# Mutational analysis of an antibody Fv designed against an HTH merR-type domain

The target was the HTH merR-type domain-containing protein of *Lacticaseibacillus nasuensis*.

Target sequence: MDRRFTEKLQDLDLSMGIGETSRVTGASQAQIRYWEKKGIITSFRREDGGNKRFNLNNVATIIFVQTMVEEGYTLAKAAALARQRLAQHDVIKHFIRERLQEYDETGTGVRANLGPLANDPGYDVVATIGEHVTIEKVKRAQEKG

Starting Fv, with heavy chain (HC) and light chain (LC) each numbered sequentially: VH: EVQLLESGGGLVQPGGSLRLSCAASGFTFSKHAMSWVRQAPGKGLEWVSAISGKGDITYYADSVKGRFTISRDNSKNTLYLQMNSLRAEDTAVYYCAKYDVGLDYWGQGTLVTVSS VL: DIQMTQSPSSLSASVGDRVTITCRASQSIEDDLNWYQQKPGKAPKLLIYAADMLQSGVPSRFSGSGSGTDFTLTISSLQPEDFATYYCQQFLDEYQITFGQGTKVEIK

In silico complex, binder last:
């Protein structure tokens, strides 16, 4: 799958109106508007100025906050946990985007090449992902695909 | 439509016990905190107790702590209030209310009268 | 405990009048204040949430304002069906709930 195909998928505007957001998440429209007023989520409008839209991150945040509130967290604490989770995901996404270069299935699991070591540039970091994850320093192969 | 129906009210002597029930329908019960709110005759609203959607976190007004126990059975869509050591000042209409952004739906109430 | 004080305790007004009810919290509750309407013999009805958000199905003549400690419910043009008692309610934490003592609105 080439990089341009993946970039086009990432550019898709996957959003829904408040009604669909309410149905999908189970949160009431009043609850969604309240959480927007509190800054927990941020809606947008398409450039033609239509109704409010909620992207997939908004939907995920709504589900997360609702779950935490159901478990008895205050809204303030649930919102803080949601922000922390999004920040952690952004860091993890950056790491994966920067480091994951190759991803191969093996007979024992998945082999992921995470790229070169900074202080030993002739070697790559390779993870073998099965029931457990092991990480090895592997001399860089000059293999052809 | 959201419906809340309280039951179990009645006349009880001081020191007695009573268990209120609230049957819920028209919404996903387990996703919402629930409250009991009471109103003595001719008086204002007084919050009594609240319970989280999962049911593992409970809160009580100081006036009822140690005497009242809120609980829920999410498999039966039912909220409960166990009232022990009842006093004359507990005489009120007891409302079951659903929390959303406030108490957005209320039952019609059940009367509890504590009298000799 | 957060104390909620409503003013006035009662008021009389004519149909068409602008009516204002105030609610004061003993400490800041940001905008975590709701308004309820209760008619005799009926359960309360949520009117305003989060200080200024109108609940679905509530007429637009009702509005709320304020933040921090001072809050206002306004009825822009009083109607005969607005004859009721109004309560404010704080919920700084969703489970720390206090009602004001109520304001009775009577038609003159």
């Amino acid at each position: 799958m080439d990089r341009r195909f993946t970039e086009k998928l990432q550019d898709l505007d996957l959003s829904m109106g408040i009604g669909e957001t309410s149905r999908v998440t189970g949160a009431s429209q009043a609850q969604i508007r309240y959480w927007e007023k509190k800054g927990i989520i941020t809606s947008f409008r398409r450039e033609d100025g239509g109704n409010k839209r909620f992207n997939l991150n908004n939907v995920a945040t709504i589900i997360f906050v609702q779950t935490m509130v159901e478990e008895g967290y205050t809204l303030a604490k649930a919102a803080a946990l949601a922000r922390q989770r999004l920040a952690q995901h952004d860091v993890i996404k950056h790491f994966i985007r920067e480091r994951l270069q190759e991803y191969d299935e093996t007979g024992t699991g998945v082999r992921a090449n995470l790229g070169p070591l900074a202080n030993d540039p002739g070697y790559d970091v390779v993870a073998t992902i099965g029931e457990h994850v092991t990480i090895e320093k592997v001399k860089r192969a000059q293999e052809k695909g | 439509e959201v419906q809340l129906l309280e039951s179990g009210g009645g006349l009880v002597q001081p020191g007695g016990s009573l268990r209120l029930s609230c049957a819920a329908s028209g919404f996903t019960f387990s996703k919402h905190a629930m409250s009991w709110v009471r109103q003595a005759p001719g008086k204002g609203l007084e919050w009594v107790s609240a319970i989280s959607g999962k049911g593992d976190i409970t809160y009580y007004a100081d006036s009822v702590k140690g005497r009242f126990t809120i609980s829920r059975d999410n498999s039966k869509n039912t909220l409960y209030l166990q009232m022990n050591s009842l006093r004359a000042e507990d005489t009120a209409v007891y409302y079951c209310a659903k929390y959303d952004v406030g108490l957005d739906y209320w039952g019609q109430g059940t009367l509890v009268t504590v009298s000799s | 405990d957060i104390q909620m004080t409503q003013s006035p305790s009662s008021l009389s007004a004519s149909v068409g009048d602008r009516v204002t009810i105030t609610c004061r919290a003993s400490q800041s509750i940001e905008d975590d204040l709701n308004w309820y309407q209760q008619k005799p013999g009926k359960a309360p009805k949520l009117l305003i949430y989060a200080a200024d958000m109108l609940q679905s199905g509530v007429p637009s003549r009702f509005s709320g304002s304020g933040s921090g400690t001072d809050f206002t419910l306004t009825i822009s043009s009083l109607q005969p069906e607005d004859f009721a008692t109004y309560y404010c309610q704080q919920f700084l934490d969703e489970y720390q709930i206090t009602f004001g003592q109520g304001t009775k609105v009577e038609i003159k």

All structures and binding outcomes were computational predictions, and none was measured.

## 1. HC D100N

HC D100N was predicted to be a large loss for binding. In the starting design, Asp100 of CDR-H3 hydrogen-bonded to target Ser28 and lay against target Gln31. The mutant could not be placed on the target with confidence. Asparagine is nearly the same size as aspartate, so the loss probably reflected the missing charge or the weaker hydrogen-bond acceptor.

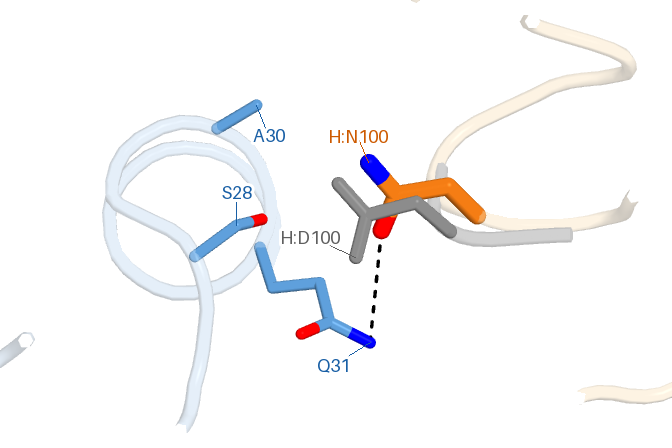
HC D100N near target Ser28, Ala30 and Gln31, with the old side chain in gray, the new one in orange and target residues in blue. Only one of the repeated predictions is pictured each time, with dashes for its possible hydrogen bonds; some don't hold up in repeat predictions, and the text doesn't count them.

## 2. HC K31S and LC E94D

The mutant carrying HC K31S and LC E94D was predicted to engage the target less strongly than the starting design. HC Lys31 (CDR-H1) had rested on target Glu70, and LC Glu94 (CDR-L3) on target Leu75. Both replacements were shorter and may have fallen short of these partners, but no reliable pose emerged and their effects could not be separated.

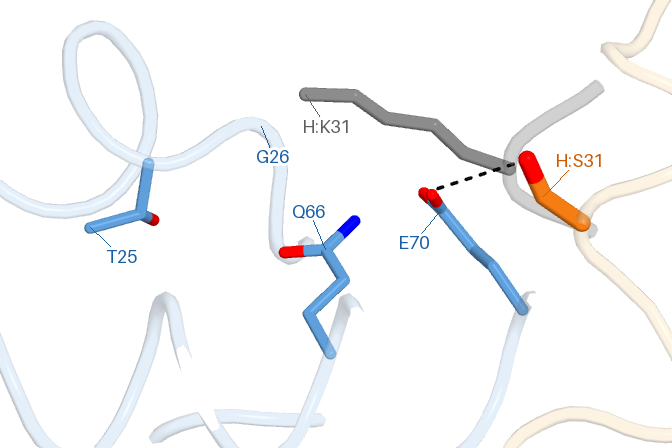
HC K31S with target Thr25, Gly26, Gln66 and Glu70.

## 3. HC Y59F

Incorporating HC Y59F reduced the predicted affinity. Tyr59 of CDR-H2 only grazed target Gly72, and the mutant's binding geometry was uncertain. So marginal a contact did not explain the cost of removing the hydroxyl group.

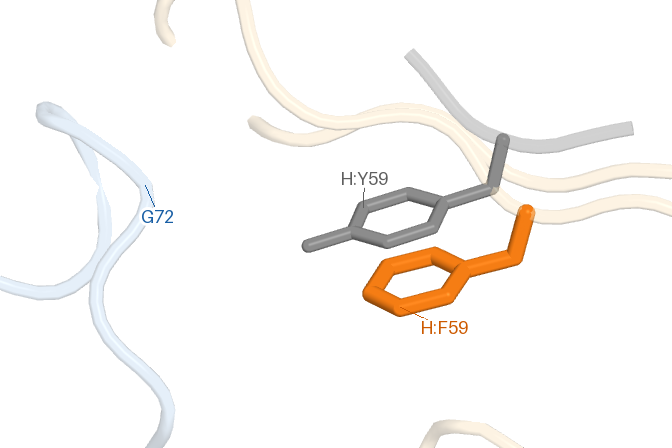
HC Y59F beside target Gly72.

## 4. LC D31E

LC D31E was judged beneficial for predicted binding and was carried forward. Asp31 of CDR-L1 had formed salt bridges with target Lys37 and Lys38, whereas Glu31 simply packed against Lys37. The longer side chain kept a negative charge near these lysines, but the contacts did not account for the gain, since the salt bridges disappeared.

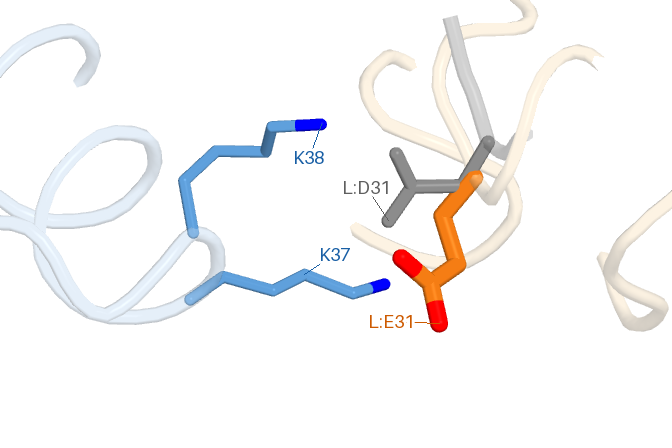
LC D31E with target Lys37 and Lys38.

## 5. LC D52F

LC D52F counted as a major setback for predicted binding relative to the best design so far. Asp52 of CDR-L2 had been paired with target Lys37 in a salt bridge, which a phenyl ring cannot form. No dependable complex was obtained, but loss of charge complementarity was a plausible cause.

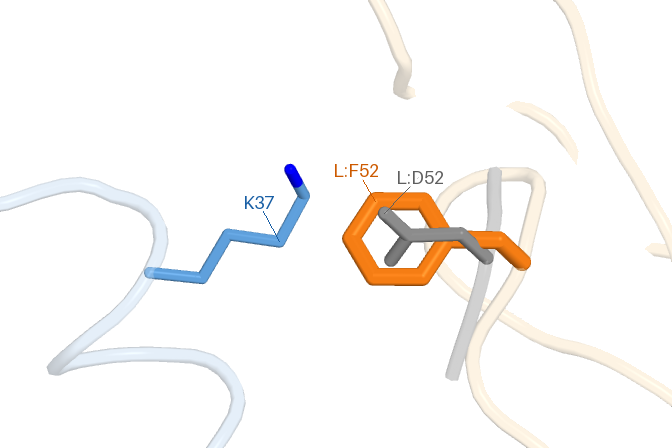
LC D52F beside target Lys37.

## 6. HC V101F

The HC V101F mutant was expected to bind far less strongly than the best design so far. Val101 of CDR-H3 nestled against Ala30, Gln31 and Tyr34 on a target helix. The mutant's position was unresolved; the ring was probably too large for a site that suited a compact, branched side chain.

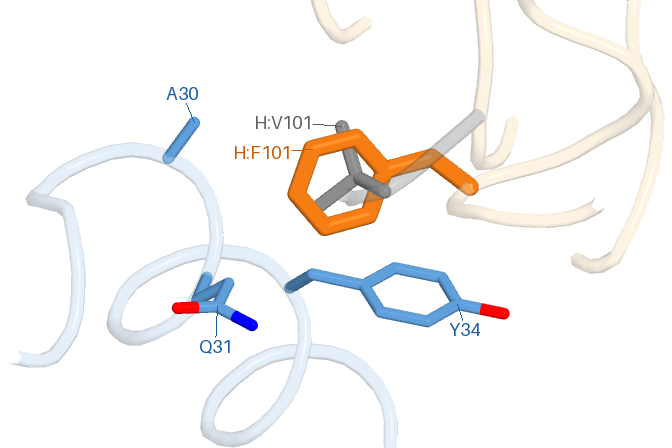
HC V101F with target Ala30, Gln31 and Tyr34.

## 7. LC A50W

Introducing LC A50W sharply lowered the predicted affinity. Ala50 of CDR-L2 packed against target Tyr34 while its backbone hydrogen-bonded to target Lys37. Such a close approach probably left no room for an indole, although no trustworthy pose was available to confirm this.

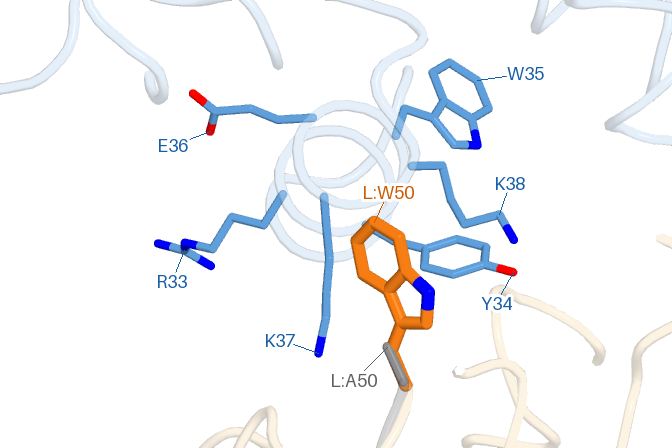
LC A50W laid onto the earlier design's pose, with target residues Arg33 to Lys38.

## 8. HC D100E and LC A50L

The computed verdict on HC D100E with LC A50L was strongly detrimental, and the mutant had no well-defined binding mode. Glutamate preserved the charge of HC Asp100 but may have displaced the carboxylate from target Ser28. Leucine, like tryptophan, may have crowded target Tyr34. Either mutation could have caused the loss.

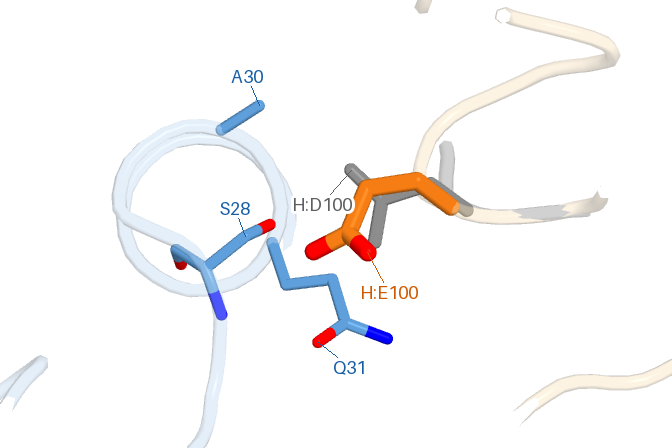
HC D100E laid onto the earlier design's pose, with target Ser28, Ala30 and Gln31.

## 9. HC G53D

HC G53D ranked as a severe loss for predicted binding. Gly53 of CDR-H2 had made a backbone hydrogen bond with target Glu70 at the start, but only brushed it in the best design so far. The mutant could not be positioned reliably. A carboxylate so near target Glu70 and Glu71 was likely to be repelled.

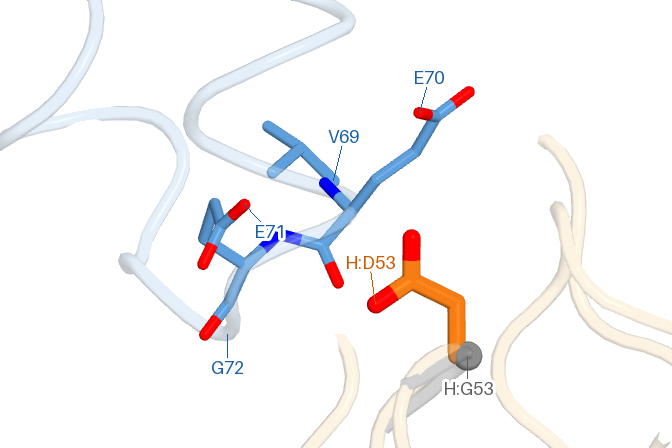
HC G53D laid onto the earlier design's pose, with target Val69, Glu70, Glu71 and Gly72.

## 10. LC E30S and LC D93L

With LC E30S and LC D93L together, the Fv was predicted to engage the target much more weakly than the best design so far. Glu30 (CDR-L1) had formed a salt bridge with target Lys38, while Asp93 (CDR-L3) made only glancing contact with target Thr74. Removing negative charge from a chain facing target lysines was a plausible cause, but the pose was uncertain and neither mutation was tested alone.

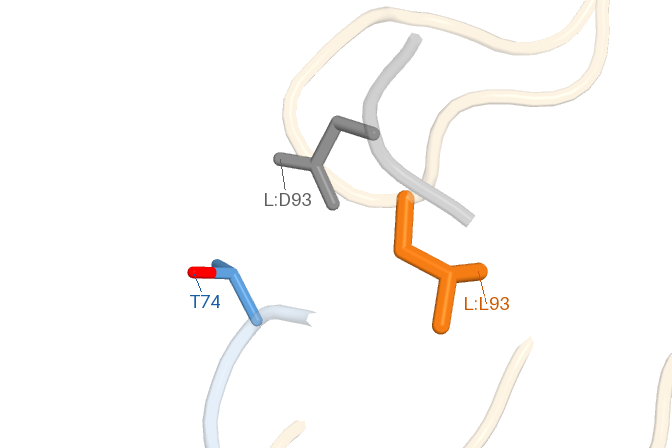
LC D93L beside target Thr74.

## 11. HC K31I

Substituting HC K31I decreased the modeled affinity. Ile31 packed against target Glu70, as Lys31 had. Because the contact survived, the loss suggested that a positive charge beside this glutamate mattered, consistent with the earlier serine-containing mutant.

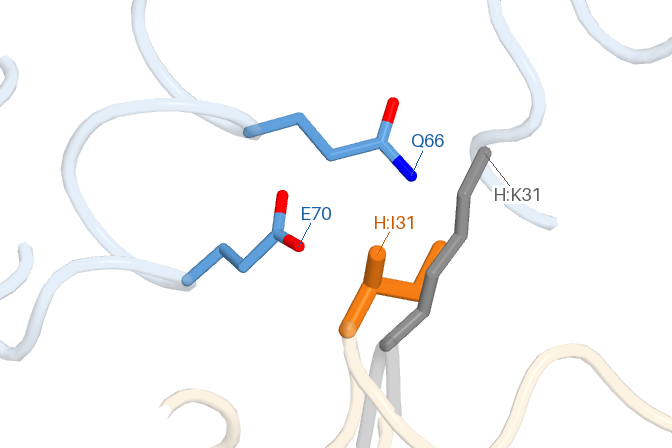
HC K31I with target Gln66 and Glu70.

## 12. HC K31R and HC G53A

The pairing of HC K31R and HC G53A was assessed as beneficial for predicted binding, and both mutations joined LC D31E in the best design so far. Arg31 kept the packing against target Glu70, and added a salt bridge to it and a hydrogen bond to the backbone of target Thr25. Its long side chain and guanidinium group suit such bridging. Ala53 packed against Glu70, which glycine had scarcely reached, without bringing the charge of aspartate. The gain could not be assigned to either mutation alone.

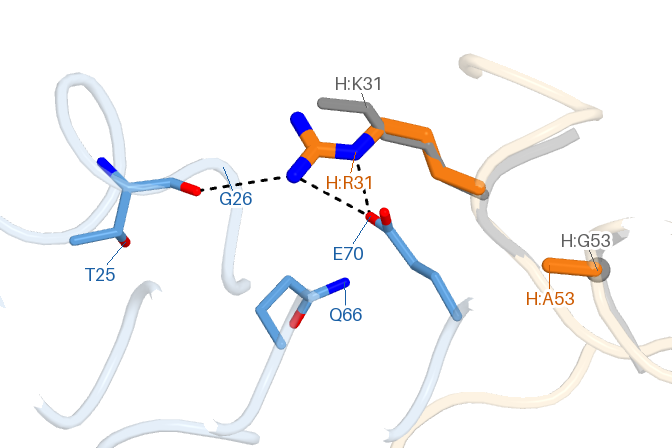
HC K31R and HC G53A with target Thr25, Gly26, Gln66 and Glu70.

## 13. LC D52Q and LC E94M

LC D52Q with LC E94M amounted to a loss for predicted binding. Gln52 made only faint contact with target Lys37, in place of a salt bridge. Glu94 had packed on target Leu75 and hydrogen-bonded to its backbone, whereas Met94 lay against target Val69.

Elsewhere, LC Glu31 gained a salt bridge to Lys37, LC Ala50 exchanged its backbone hydrogen bond to Lys37 for packing, and HC Asp100 stopped packing against target Gln31. The new contacts apparently did not make up for those lost, though the share of each mutation was unknown.

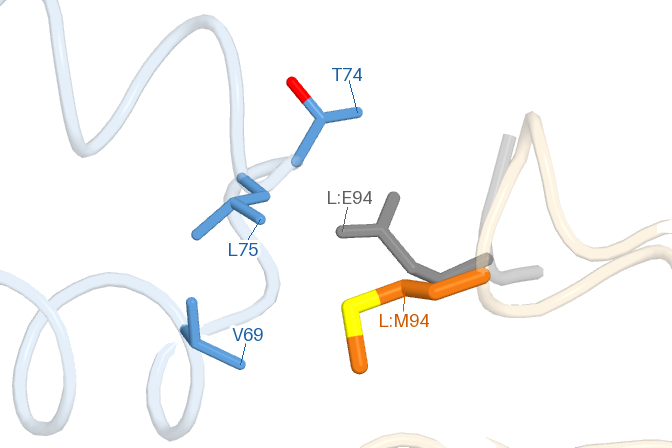
LC E94M with target Val69, Thr74 and Leu75.

## 14. LC E30D and LC M53L

The mutant combining LC E30D and LC M53L was predicted to bind about as strongly as the best design so far, and was not retained. The shorter Asp30 hardly reached target Lys38, giving up the salt bridge, while Leu53 (CDR-L2) packed against target Arg33 and Lys37 as methionine had. Packing was also lost between HC Ala53 and target Glu70, and between LC Glu94 and target Leu75. Either these contacts were dispensable or the mutations offset one another.

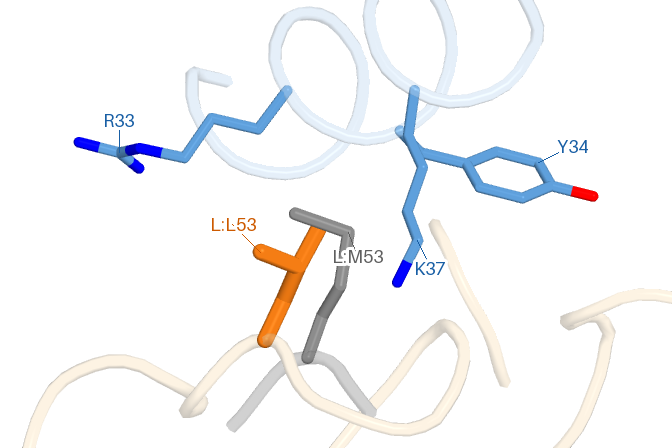
LC M53L with target Arg33, Tyr34 and Lys37.

## 15. LC D32N

Incorporating LC D32N weakened the predicted affinity. Asp32 of CDR-L1 had hydrogen-bonded to target Tyr34 and formed a salt bridge with target Lys38. Asn32 still reached both, but through hydrogen bonds alone, and HC Asp100 lost a hydrogen bond it had been making to target Gln31. With the local partners unchanged, the charge appeared to be what mattered.

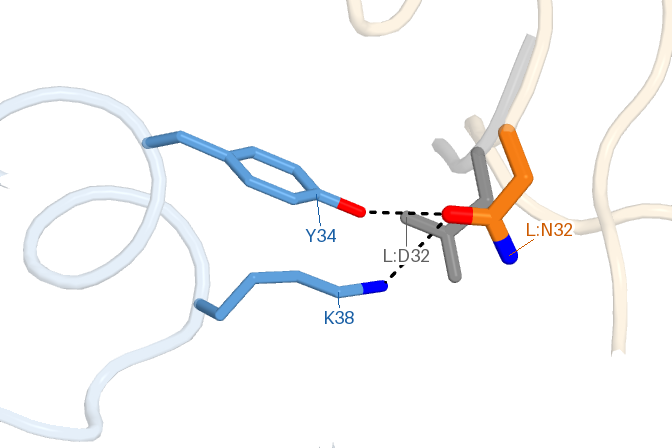
LC D32N with target Tyr34 and Lys38.

## 16. LC M53F

The computed verdict on LC M53F was beneficial, and the mutation was kept. Like methionine, Phe53 packed against target Arg33 and Lys37. An aromatic ring offers a broad surface to such long side chains and can interact with their positive charges, which may explain the gain.

Nearby, LC Asp32 gained packing against target Tyr34, and LC framework residue Tyr49 gained a hydrogen bond to Arg33. HC Ala53 no longer packed against target Glu70, and HC Asp100 lost its contacts with target Gln31.

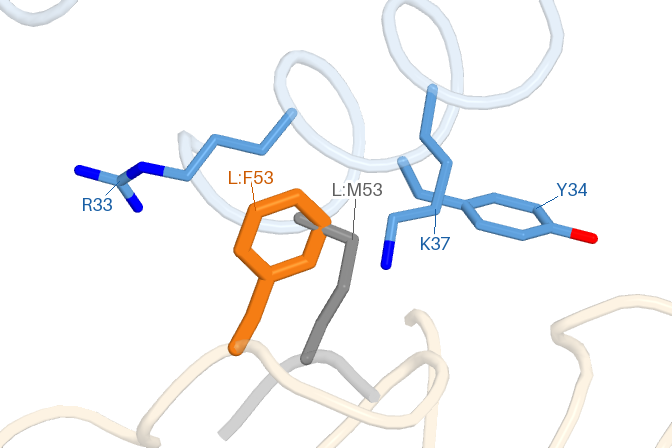
LC M53F with target Arg33, Tyr34 and Lys37.

## The final design and what the predictions favored

The best design overall carried HC K31R, HC G53A, LC D31E and LC M53F. Its predicted binding was far better than that of the starting design, although the modeled interface was only moderately confident.

Final sequence: VH: EVQLLESGGGLVQPGGSLRLSCAASGFTFSRHAMSWVRQAPGKGLEWVSAISAKGDITYYADSVKGRFTISRDNSKNTLYLQMNSLRAEDTAVYYCAKYDVGLDYWGQGTLVTVSS VL: DIQMTQSPSSLSASVGDRVTITCRASQSIEEDLNWYQQKPGKAPKLLIYAADFLQSGVPSRFSGSGSGTDFTLTISSLQPEDFATYYCQQFLDEYQITFGQGTKVEIK

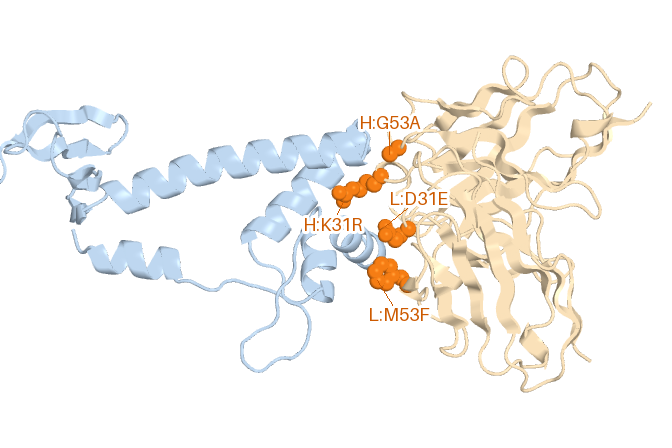
The final complex, with the target in pale blue, the binder in pale orange and side chains that differ from the start as orange spheres.

The predictions favored an acidic light-chain surface opposite target Lys37 and Lys38. The clearest cases were LC Asp32 and Asp52, where every mutant lacking the charge fared worse. Glutamate was preferred to aspartate at LC position 31, while the evidence for LC Glu30, and for LC Glu94 beside target Leu75, came only from paired mutations. Target Glu70 called for the opposite charge: a long basic residue at HC position 31, with arginine present in the best design, and a small neutral one at HC position 53.

Along the target helix bearing Tyr34, the predictions favored compact side chains at HC Val101 and LC Ala50, and an aromatic ring at LC position 53 against target Arg33 and Lys37. HC Asp100 was best left paired with target Ser28, and HC Tyr59 left unchanged. The changes to avoid were bulky residues at HC 101 or LC 50, an acid at HC 53, a hydrophobic replacement at HC 31, and neutralizing HC Asp100, LC Asp32 or LC Asp52.